# A minibinder for a Pelagicoccus nucleotidyltransferase

An arginine projects from a strand of the target, a nucleotidyltransferase family protein from Pelagicoccus. That strand runs through the middle of the site, flanked by helices bearing hydrophobic and charged residues. Every structure here is computed, and every effect is a model's assessment of the interface rather than a measurement.

The target: MTRIKKLATVVLAAGESKRFGSENKLLHRVEGEPLLGHVLNAVTACDFEDVVVVLGHEADSILPLLEGLPVRTVLSPNYREGMGESLRAGVEALQDADLDGLIVCLSDLPKLRPHHVEKVIDAFASNNGSSVVVPVFKGQRGHPVCFPKRLFEKLSALSGDRGARDLIRVEGERGVFLEMDDDACIRDVDEK

The 64-residue starting binder: DYRMIVSLRNPTREILRAAEEIQDDFQRAIRAGRFRLEEFERRARELRREFGDGIDVEIRPRRR

Co-folded model of the target and the binder:
């Protein structure tokens, strides 16, 4: 029996696309859809209390992809300082919400589908919402990662890239490693 | 210290530019040591009045 947990999702879409040439990779089409669109379709198909999309770099170019979606946009003014600052911005926007946890999702996973996100949600609920859930495929840790409410304060204190990676590593090692059936959670887009 | 949280729902480009402007001004004021809470609270109220539910600006003390 799976107990329903109140979750929000933070989609990290503020980063620069330095390795992708001159174009914003989130607008690049993969299988006919903008890269960011794949992740948005996956998370908006799930039953979240809130879907927060964190924007920074070229937010005005990304904005049309969000039209009509049940999402909230949050700006990360310090996005150049790293993923930790963008995650902090998303978590701060959710601090007053009545949540059991939150899911952190990258914006560049073109194979991500609703069932991958649901599997993470189900694993979190099966562990009574007490542990970090880290999806894994063939020994590689991926996203989305689910964090229990007890970690929100630590998440909101992050800065730079080191803090975010260290927190996920330390808390994930004591958490649930969820074996996935395919590489969707680890297959991102870095270069054209 | 203070933090500013700017949230948008279905914003137009005009709303996005206004949000980015107040956020940038806030960051510059904090870094320069010239931040005035009342100034930014007034600007936040003006944005909410102009754009309604499309924008939410919160200014809060940092939690530590």
């Amino acid at each position: 029996m799976t107990r329903i947990k109140k979750l929000a999702t933070v989609v990290l879409a503020a980063g620069e696309s330095k390795r992708f040439g001159s174009e914003n990779k989130l607008l690049h089409r993969v299988e006919g859809e903008p890269l960011l669109g794949h992740v948005l379709n996956a998370v908006t198909a799930c039953d979240f209390e809130d879907v927060v999309v964190v924007l920074g770099h070229e937010a005005d170019s990304i904005l049309p992809l969000l039209e009509g979606l049940p999402v909230r946009t949050v700006l990360s003014p310090n996005y150049r300082e790293g993923m930790g600052e963008s995650l902090r911005a998303g978590v701060e926007a959710l601090q007053d919400a009545d949540l059991d946890g939150l899911i952190v999702c990258l914006s560049d996973l073109p194979k991500l589908r609703p069932h991958h996100v649901e599997k993470v949600i189900d694993a979190f609920a099966s562990n009574n919402g007490s542990s970090v859930v880290v999806p894994v495929f063939k020994g590689q840790r991926g996203h989305p990662v689910c964090f229990p409410k007890r970690l929100f304060e630590k998440l909101s204190a992050l800065s730079g890239d080191r803090g975010a990676r260290d927190l996920i590593r330390v808390e994930g090692e004591r958490g649930v490693f969820l074996e996935m059936d395919d590489d969707a959670c680890i297959r991102d887009v870095d270069e054209k | 210290d203070y933090r500013m949280i700017v949230s948008l729902r279905n914003p137009t480009r005009e709303i996005l530019r206004a949000a980015e402007e107040i956020q940038d001004d806030f960051q510059r004021a904090i870094r320069a040591g010239r931040f005035r809470l009342e100034e930014f609270e007034r600007r936040a109220r003006e944005l909410r009045r102009e754009f309604g539910d499309g924008i939410d600006v919160e200014i809060r003390p940092r939690r530590r």

The binder lays its first strand alongside target R72 to L75, while its first helix covers target A59, D60 and L63 and reaches P77. Each candidate is made from, and compared with, the best design so far, called the template. Mutations always refer to the binder.

## The paired strands and their flanks

We begin with L8V/R31M. Binder L8 forms a backbone hydrogen bond with target T73 and rests against it, while R31 has no lasting contact. The pair is expected to reduce affinity sharply. V8 keeps its hold on T73, but binder V6 loses its backbone bond to target L75. A shorter, branched side chain may fit the junction less well, though R31M could contribute.

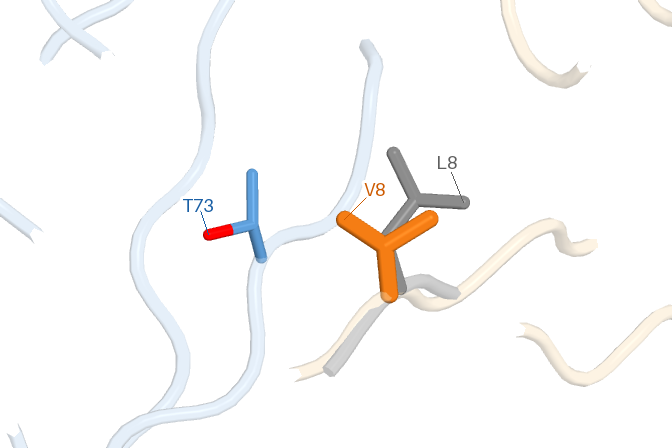
Binder L8V beside target T73, with the old side chain gray, the new one orange and target residues blue, as in all the close-ups. Here and below, any dashes link polar atoms that lie close in one sampled model; only those that persist from model to model count as bonds in the text.

L16I/R60W changes a helix residue lying against target A59, D60 and L63, and a second-strand arginine that forms a salt bridge with target D96. This candidate is predicted to bind far worse. The model cannot place it reliably, so neither contacts nor blame can be assigned.

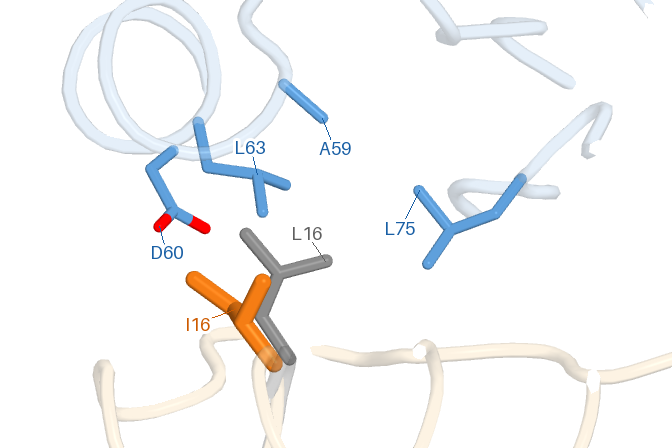
Binder L16I with target A59, D60, L63 and L75.

G54R/R60S replaces the same arginine, along with a loop glycine that does not engage the target. The combination is predicted to be beneficial and becomes the template. Neither new residue makes a persistent contact, and the backbone bond between binder V6 and target L75 disappears. The contacts do not explain the gain, but the D96 salt bridge appears dispensable.

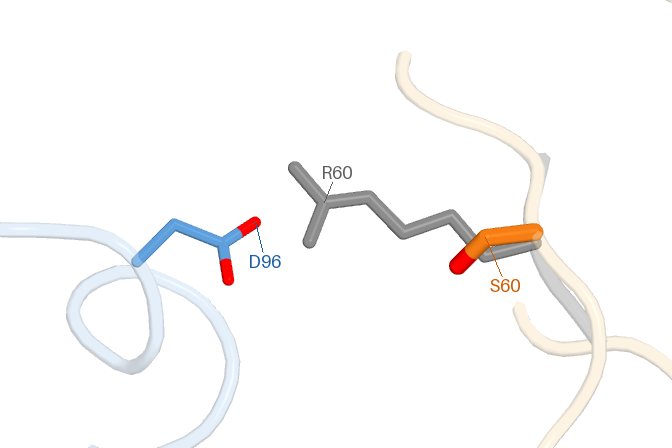
Binder R60S with target D96.

## The helix face and the adjoining strand

In L16V/E20K, the leucine covering target A59, D60 and L63 changes together with a glutamate that grazes target A59 and L75. Binding is predicted to be worse. K20 forms a salt bridge with target D60, but V16 reaches only L63, and binder L8 shifts its packing from target T73 to L75. The new charge pair may not make up for the smaller hydrophobic footprint.

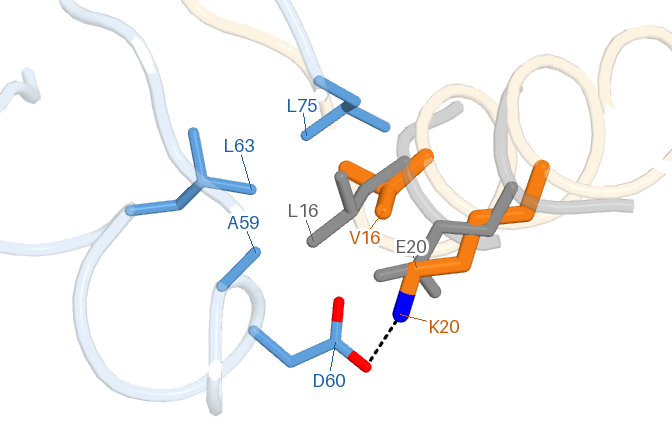
Binder L16V and E20K with target A59, D60, L63 and L75.

S7D/L8Y alters neighbors in the first strand: S7 hydrogen-bonds to and lies against target R72, and L8 pairs with target T73. The change is predicted to be severely damaging, and no trustworthy binding mode emerges. Aspartate might seem a natural partner for arginine, but it favors strands poorly, and tyrosine may be too bulky. Either could disturb the pairing.

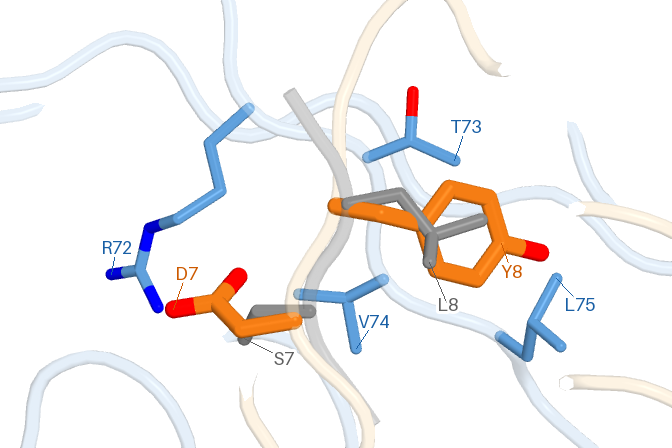
Binder S7D and L8Y, laid onto the earlier design's pose, with target R72, T73, V74 and L75.

Q23E/Q27E puts negative charge on two helix glutamines that touch target P77. A large reduction in affinity is expected. E27 stays against P77, E23 moves to target L75, and binder L8 no longer packs against target T73. Proline and leucine offer a carboxylate little in return for the water it sheds, which may explain the penalty.

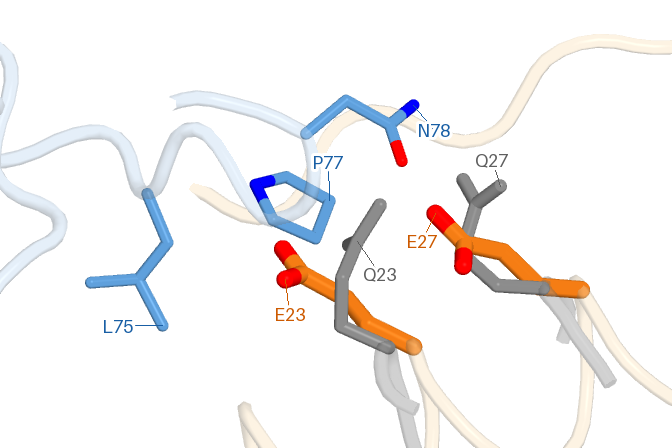
Binder Q27E and Q23E with target L75, P77 and N78.

Next, L8F/E20S enlarges the leucine on target T73 and shortens the glutamate that skims target A59 and L75. This candidate is predicted to bind worse. F8 keeps the backbone bond and touches both T73 and L75, while S20 only brushes L75. Wider contact need not mean a better fit: the rigid ring may sit awkwardly, or the loss of E20 may matter.

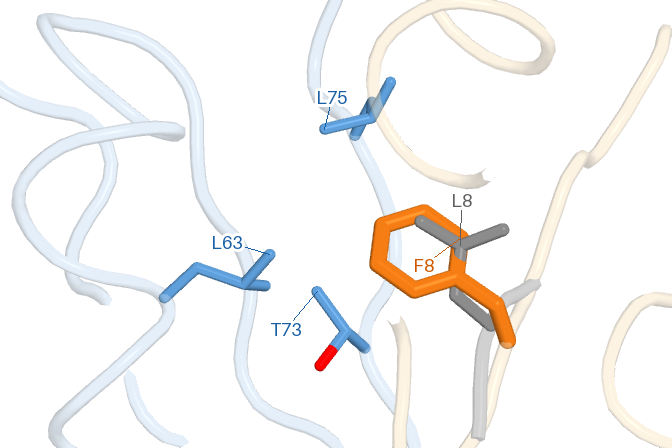
Binder L8F with target L63, T73 and L75.

I5N/L16I changes a strand isoleucine resting on target E92 and A93, and the leucine over target A59, D60 and L63. Together they are predicted to be strongly deleterious. N5 retains only A93, and I16 only L63. Isoleucine's reduced coverage resembles valine's, suggesting that branching near the backbone suits position 16 poorly, although the polar asparagine may also be costly.

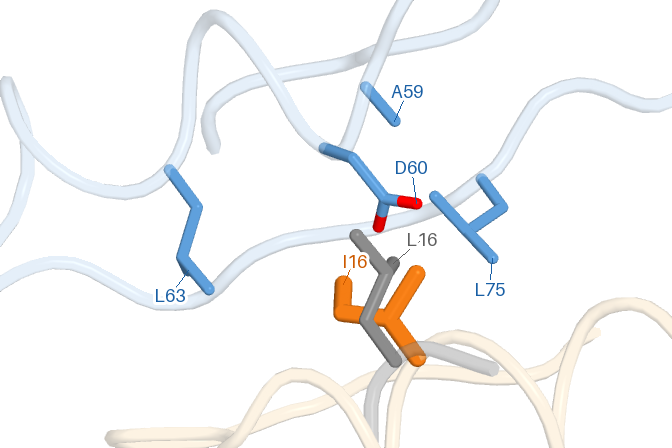
Binder L16I with target A59, D60, L63 and L75.

## The ends of the interface

R3Q/A19G removes an arginine that forms a salt bridge with target E92 and a hydrogen bond with target Q95, and trims an alanine at the fringe of target L75. The pair is expected to enhance affinity, and it is carried forward as the template.

Q3 hydrogen-bonds to target R88 and E92 and lies against E92, while G19 stays marginal. Binder I5 now reaches target A89, and V6 regains its backbone bond to L75 and nestles against that side chain. A neutral amide can partner both an acid and a base, which may help seat the strand, though extra room from glycine could also contribute.

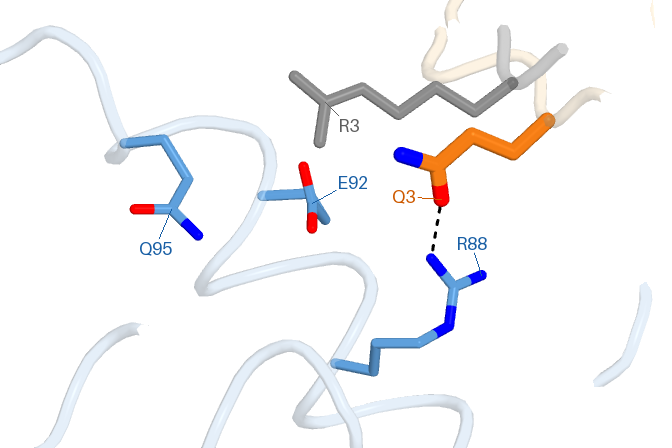
Binder R3Q with target R88, E92 and Q95.

Q27M/R64Q changes a glutamine on target P77 and the terminal arginine, which just reaches target A157. The result is predicted to be neutral, so the template stays. Both new residues keep their predecessors' contacts. Methionine is uncharged and similar to glutamine in length, which seems sufficient beside this proline.

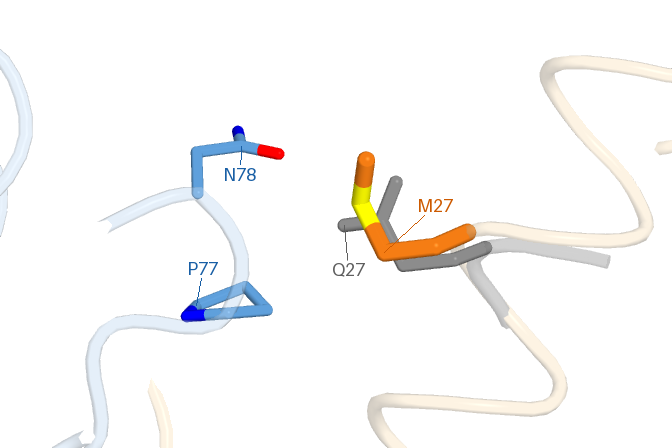
Binder Q27M with target P77 and N78.

## The strand and the loop beyond it

In the current template, binder L8 pairs with target T73 and touches both it and L75. R9 forms a salt bridge with target D50 and lies against R72 despite their like charges. L8D/R9Q replaces both and is predicted to bind much worse. D8 keeps only the backbone bond, and Q9 only the R72 contact. Putting a charge in place of hydrophobic packing is a likely cause, and a new salt bridge from binder R17 to target D60 does not rescue the design.

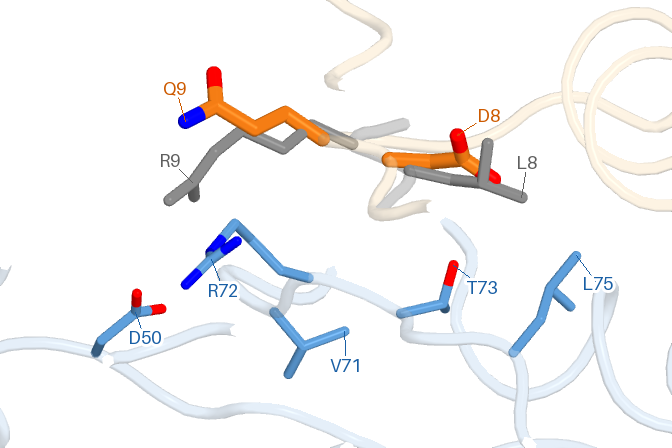
Binder L8D and R9Q with target D50, V71, R72, T73 and L75.

Q3P/I15V exchanges the glutamine bonded to target R88 and E92, plus a helix residue with no regular target contact. Affinity is expected to fall. P3 hardly reaches E92, binder I5 leaves target A89, and binder R62 loses its salt bridge to target E85 and its packing against R88. Proline cannot supply the amide's hydrogen bonds, and this whole end seems to loosen.

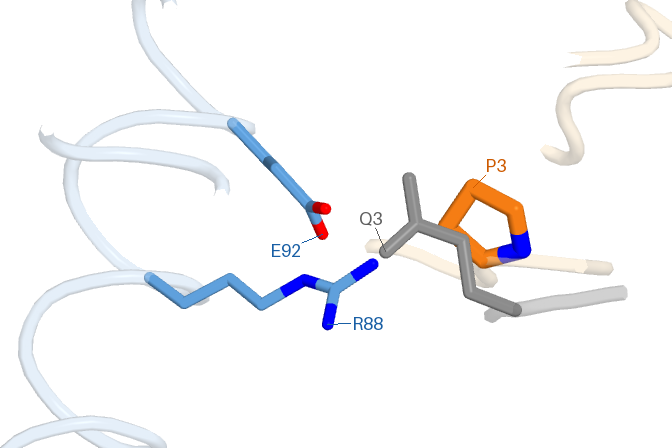
Binder Q3P with target R88 and E92.

R13L/R48K involves an arginine that engages target D60 through a salt bridge and a backbone hydrogen bond, and a second-helix arginine with no stable target partner. The pair is predicted to be tolerated, with no real change, and is not kept. L13 only grazes D60, but binder R17, a helical turn away, forms a salt bridge there and may compensate.

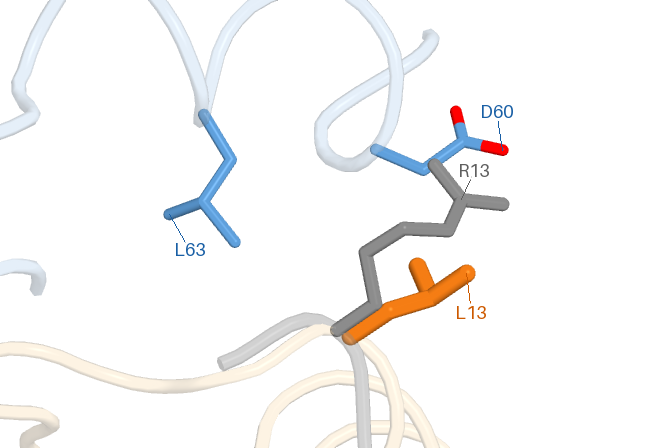
Binder R13L with target D60 and L63.

R9V/P11Y changes the arginine beside target D50 and R72 and a loop proline resting on target L63. This is predicted to be highly damaging. V9 keeps only R72, while Y11 spreads across target L63, L66 and T73, and binder L16 loses L63. The large ring may displace the helix, or the loop may need proline's rigidity. The effect of R9V cannot be separated out.

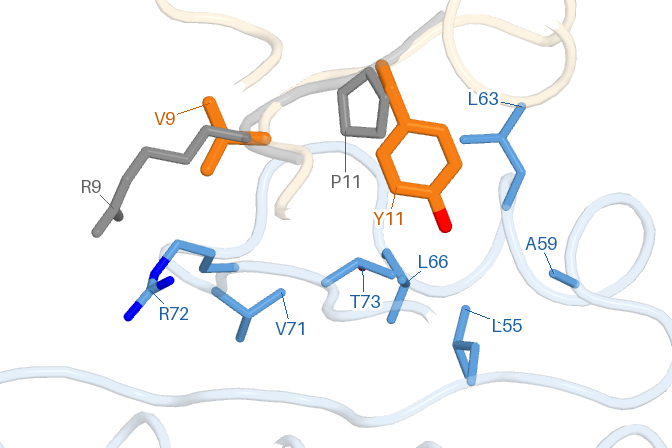
Binder P11Y and R9V with target L55, A59, L63, L66, V71, R72 and T73.

## The first strand and the tail

L8R/R63K alters the leucine against target T73 and L75, and a tail arginine loosely near target E92, Q95 and S156. Binding is predicted to be far worse, and the model finds no convincing placement. The tail swap is conservative, so a long, charged side chain at position 8 is the likelier cause.

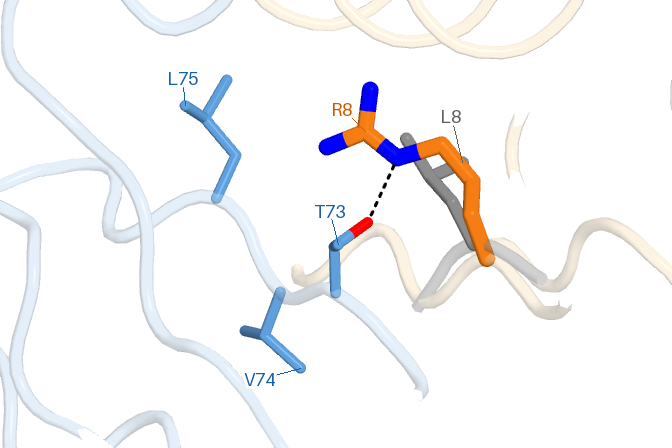
Binder L8R with target T73, V74 and L75.

With Q3Y/N10F, aromatic rings replace the glutamine bonded to target R88 and E92 and an asparagine in slight contact with target L69. The candidate is predicted to be deleterious. Y3 rests on E92 without the hydrogen bonds, and F10 merely skims target G68 and L69. As with proline, binder I5 leaves target A89, and R62 leaves E85 and R88, this time pairing with E92. The repeated pattern suggests that Q3 organizes this end.

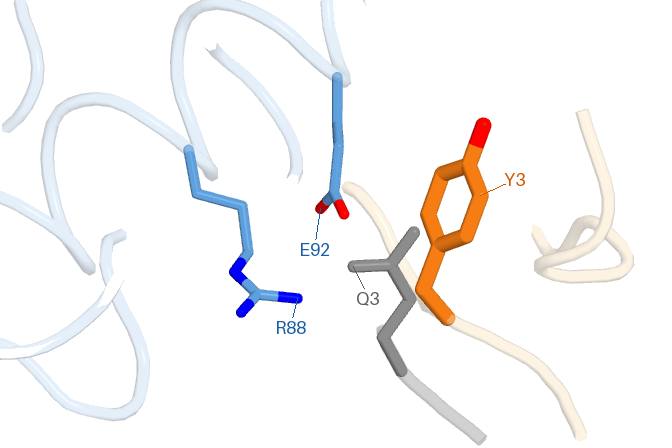
Binder Q3Y with target R88 and E92.

S7V/R64Q replaces the serine hydrogen-bonded to target R72 and the arginine at the edge of target A157. Affinity is expected to stay about the same, and the template is unchanged. V7 still lies against R72, and Q64 remains peripheral. Both the serine's hydrogen bond and the salt bridge from binder R9 to target D50 vanish, so neither looks essential, though valine's preference for strands may offset their loss.

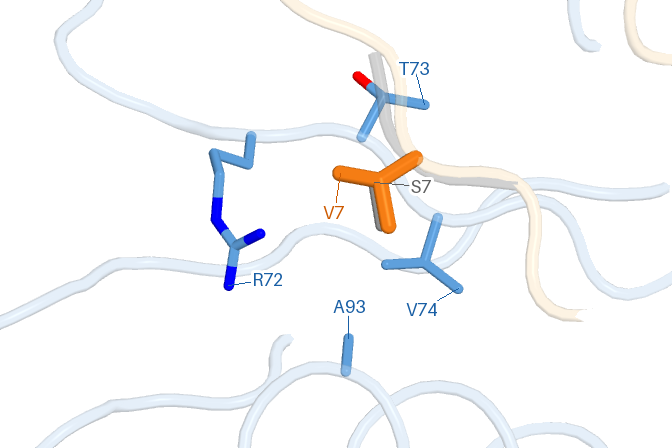
Binder S7V with target R72, T73, V74 and A93.

L8V/R64K shortens the leucine on target T73 and L75 and swaps the terminal arginine near target A157. It is expected to reduce affinity greatly. V8 keeps T73 but misses L75, K64 makes no lasting contact, and binder S7 now touches target V74. Since position 64 accepts glutamine, and the earlier L8V candidate also fares badly, valine's shorter reach is the probable culprit.

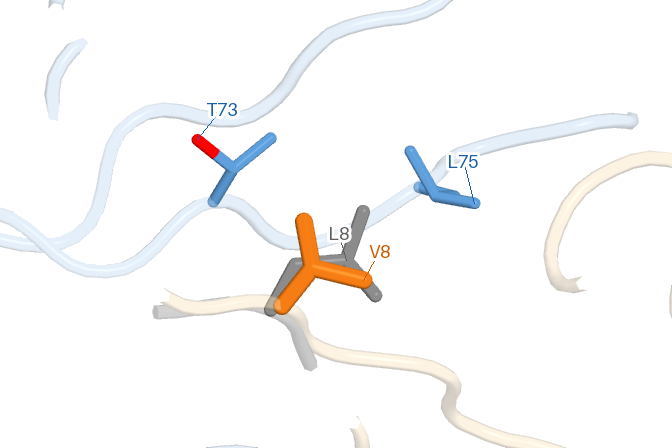
Binder L8V with target T73 and L75.

## What the target asks of a binder

The best design carries R3Q/A19G/G54R/R60S. Its modelled interface is confident, and it is predicted to bind better than the starting binder.

Its sequence: DYQMIVSLRNPTREILRAGEEIQDDFQRAIRAGRFRLEEFERRARELRREFGDRIDVEISPRRR

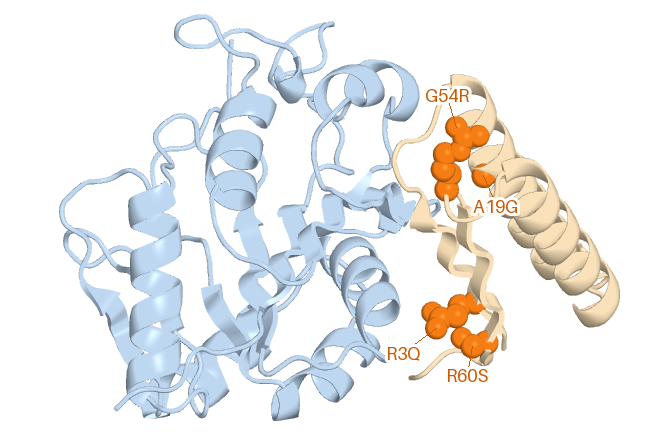
The whole final complex, with the target pale blue, the binder pale orange and side chains that differ from the start as orange spheres.

The predictions favor a binder strand paired to the target's backbone, V6 with L75 and L8 with T73. Leucine is the preferred side chain at binder position 8, where smaller, aromatic and charged replacements all score poorly in predicted binding. Leucine is also favored over valine or isoleucine at position 16, where it spans target A59, D60 and L63. These are inferences from recurring patterns, since every mutation arrives with a partner.

Around that core, the predictions favor glutamine at binder position 3 to bridge target R88 and E92, hydrophobic I5 over target A89 and A93, and compact P11 against target L63. Position 7 accepts serine or valine beside target R72. Uncharged residues suit positions 23 and 27 near target P77, and a binder arginine at 13 or 17 can serve target D60.

The salt bridges to target D50 and D96 appear optional, and the binder's last residue seems to matter little. The predictions argue against charge on the hydrophobic patches, bulky rings around the strand and its loop, and any new contact gained at the expense of the two leucines' fit.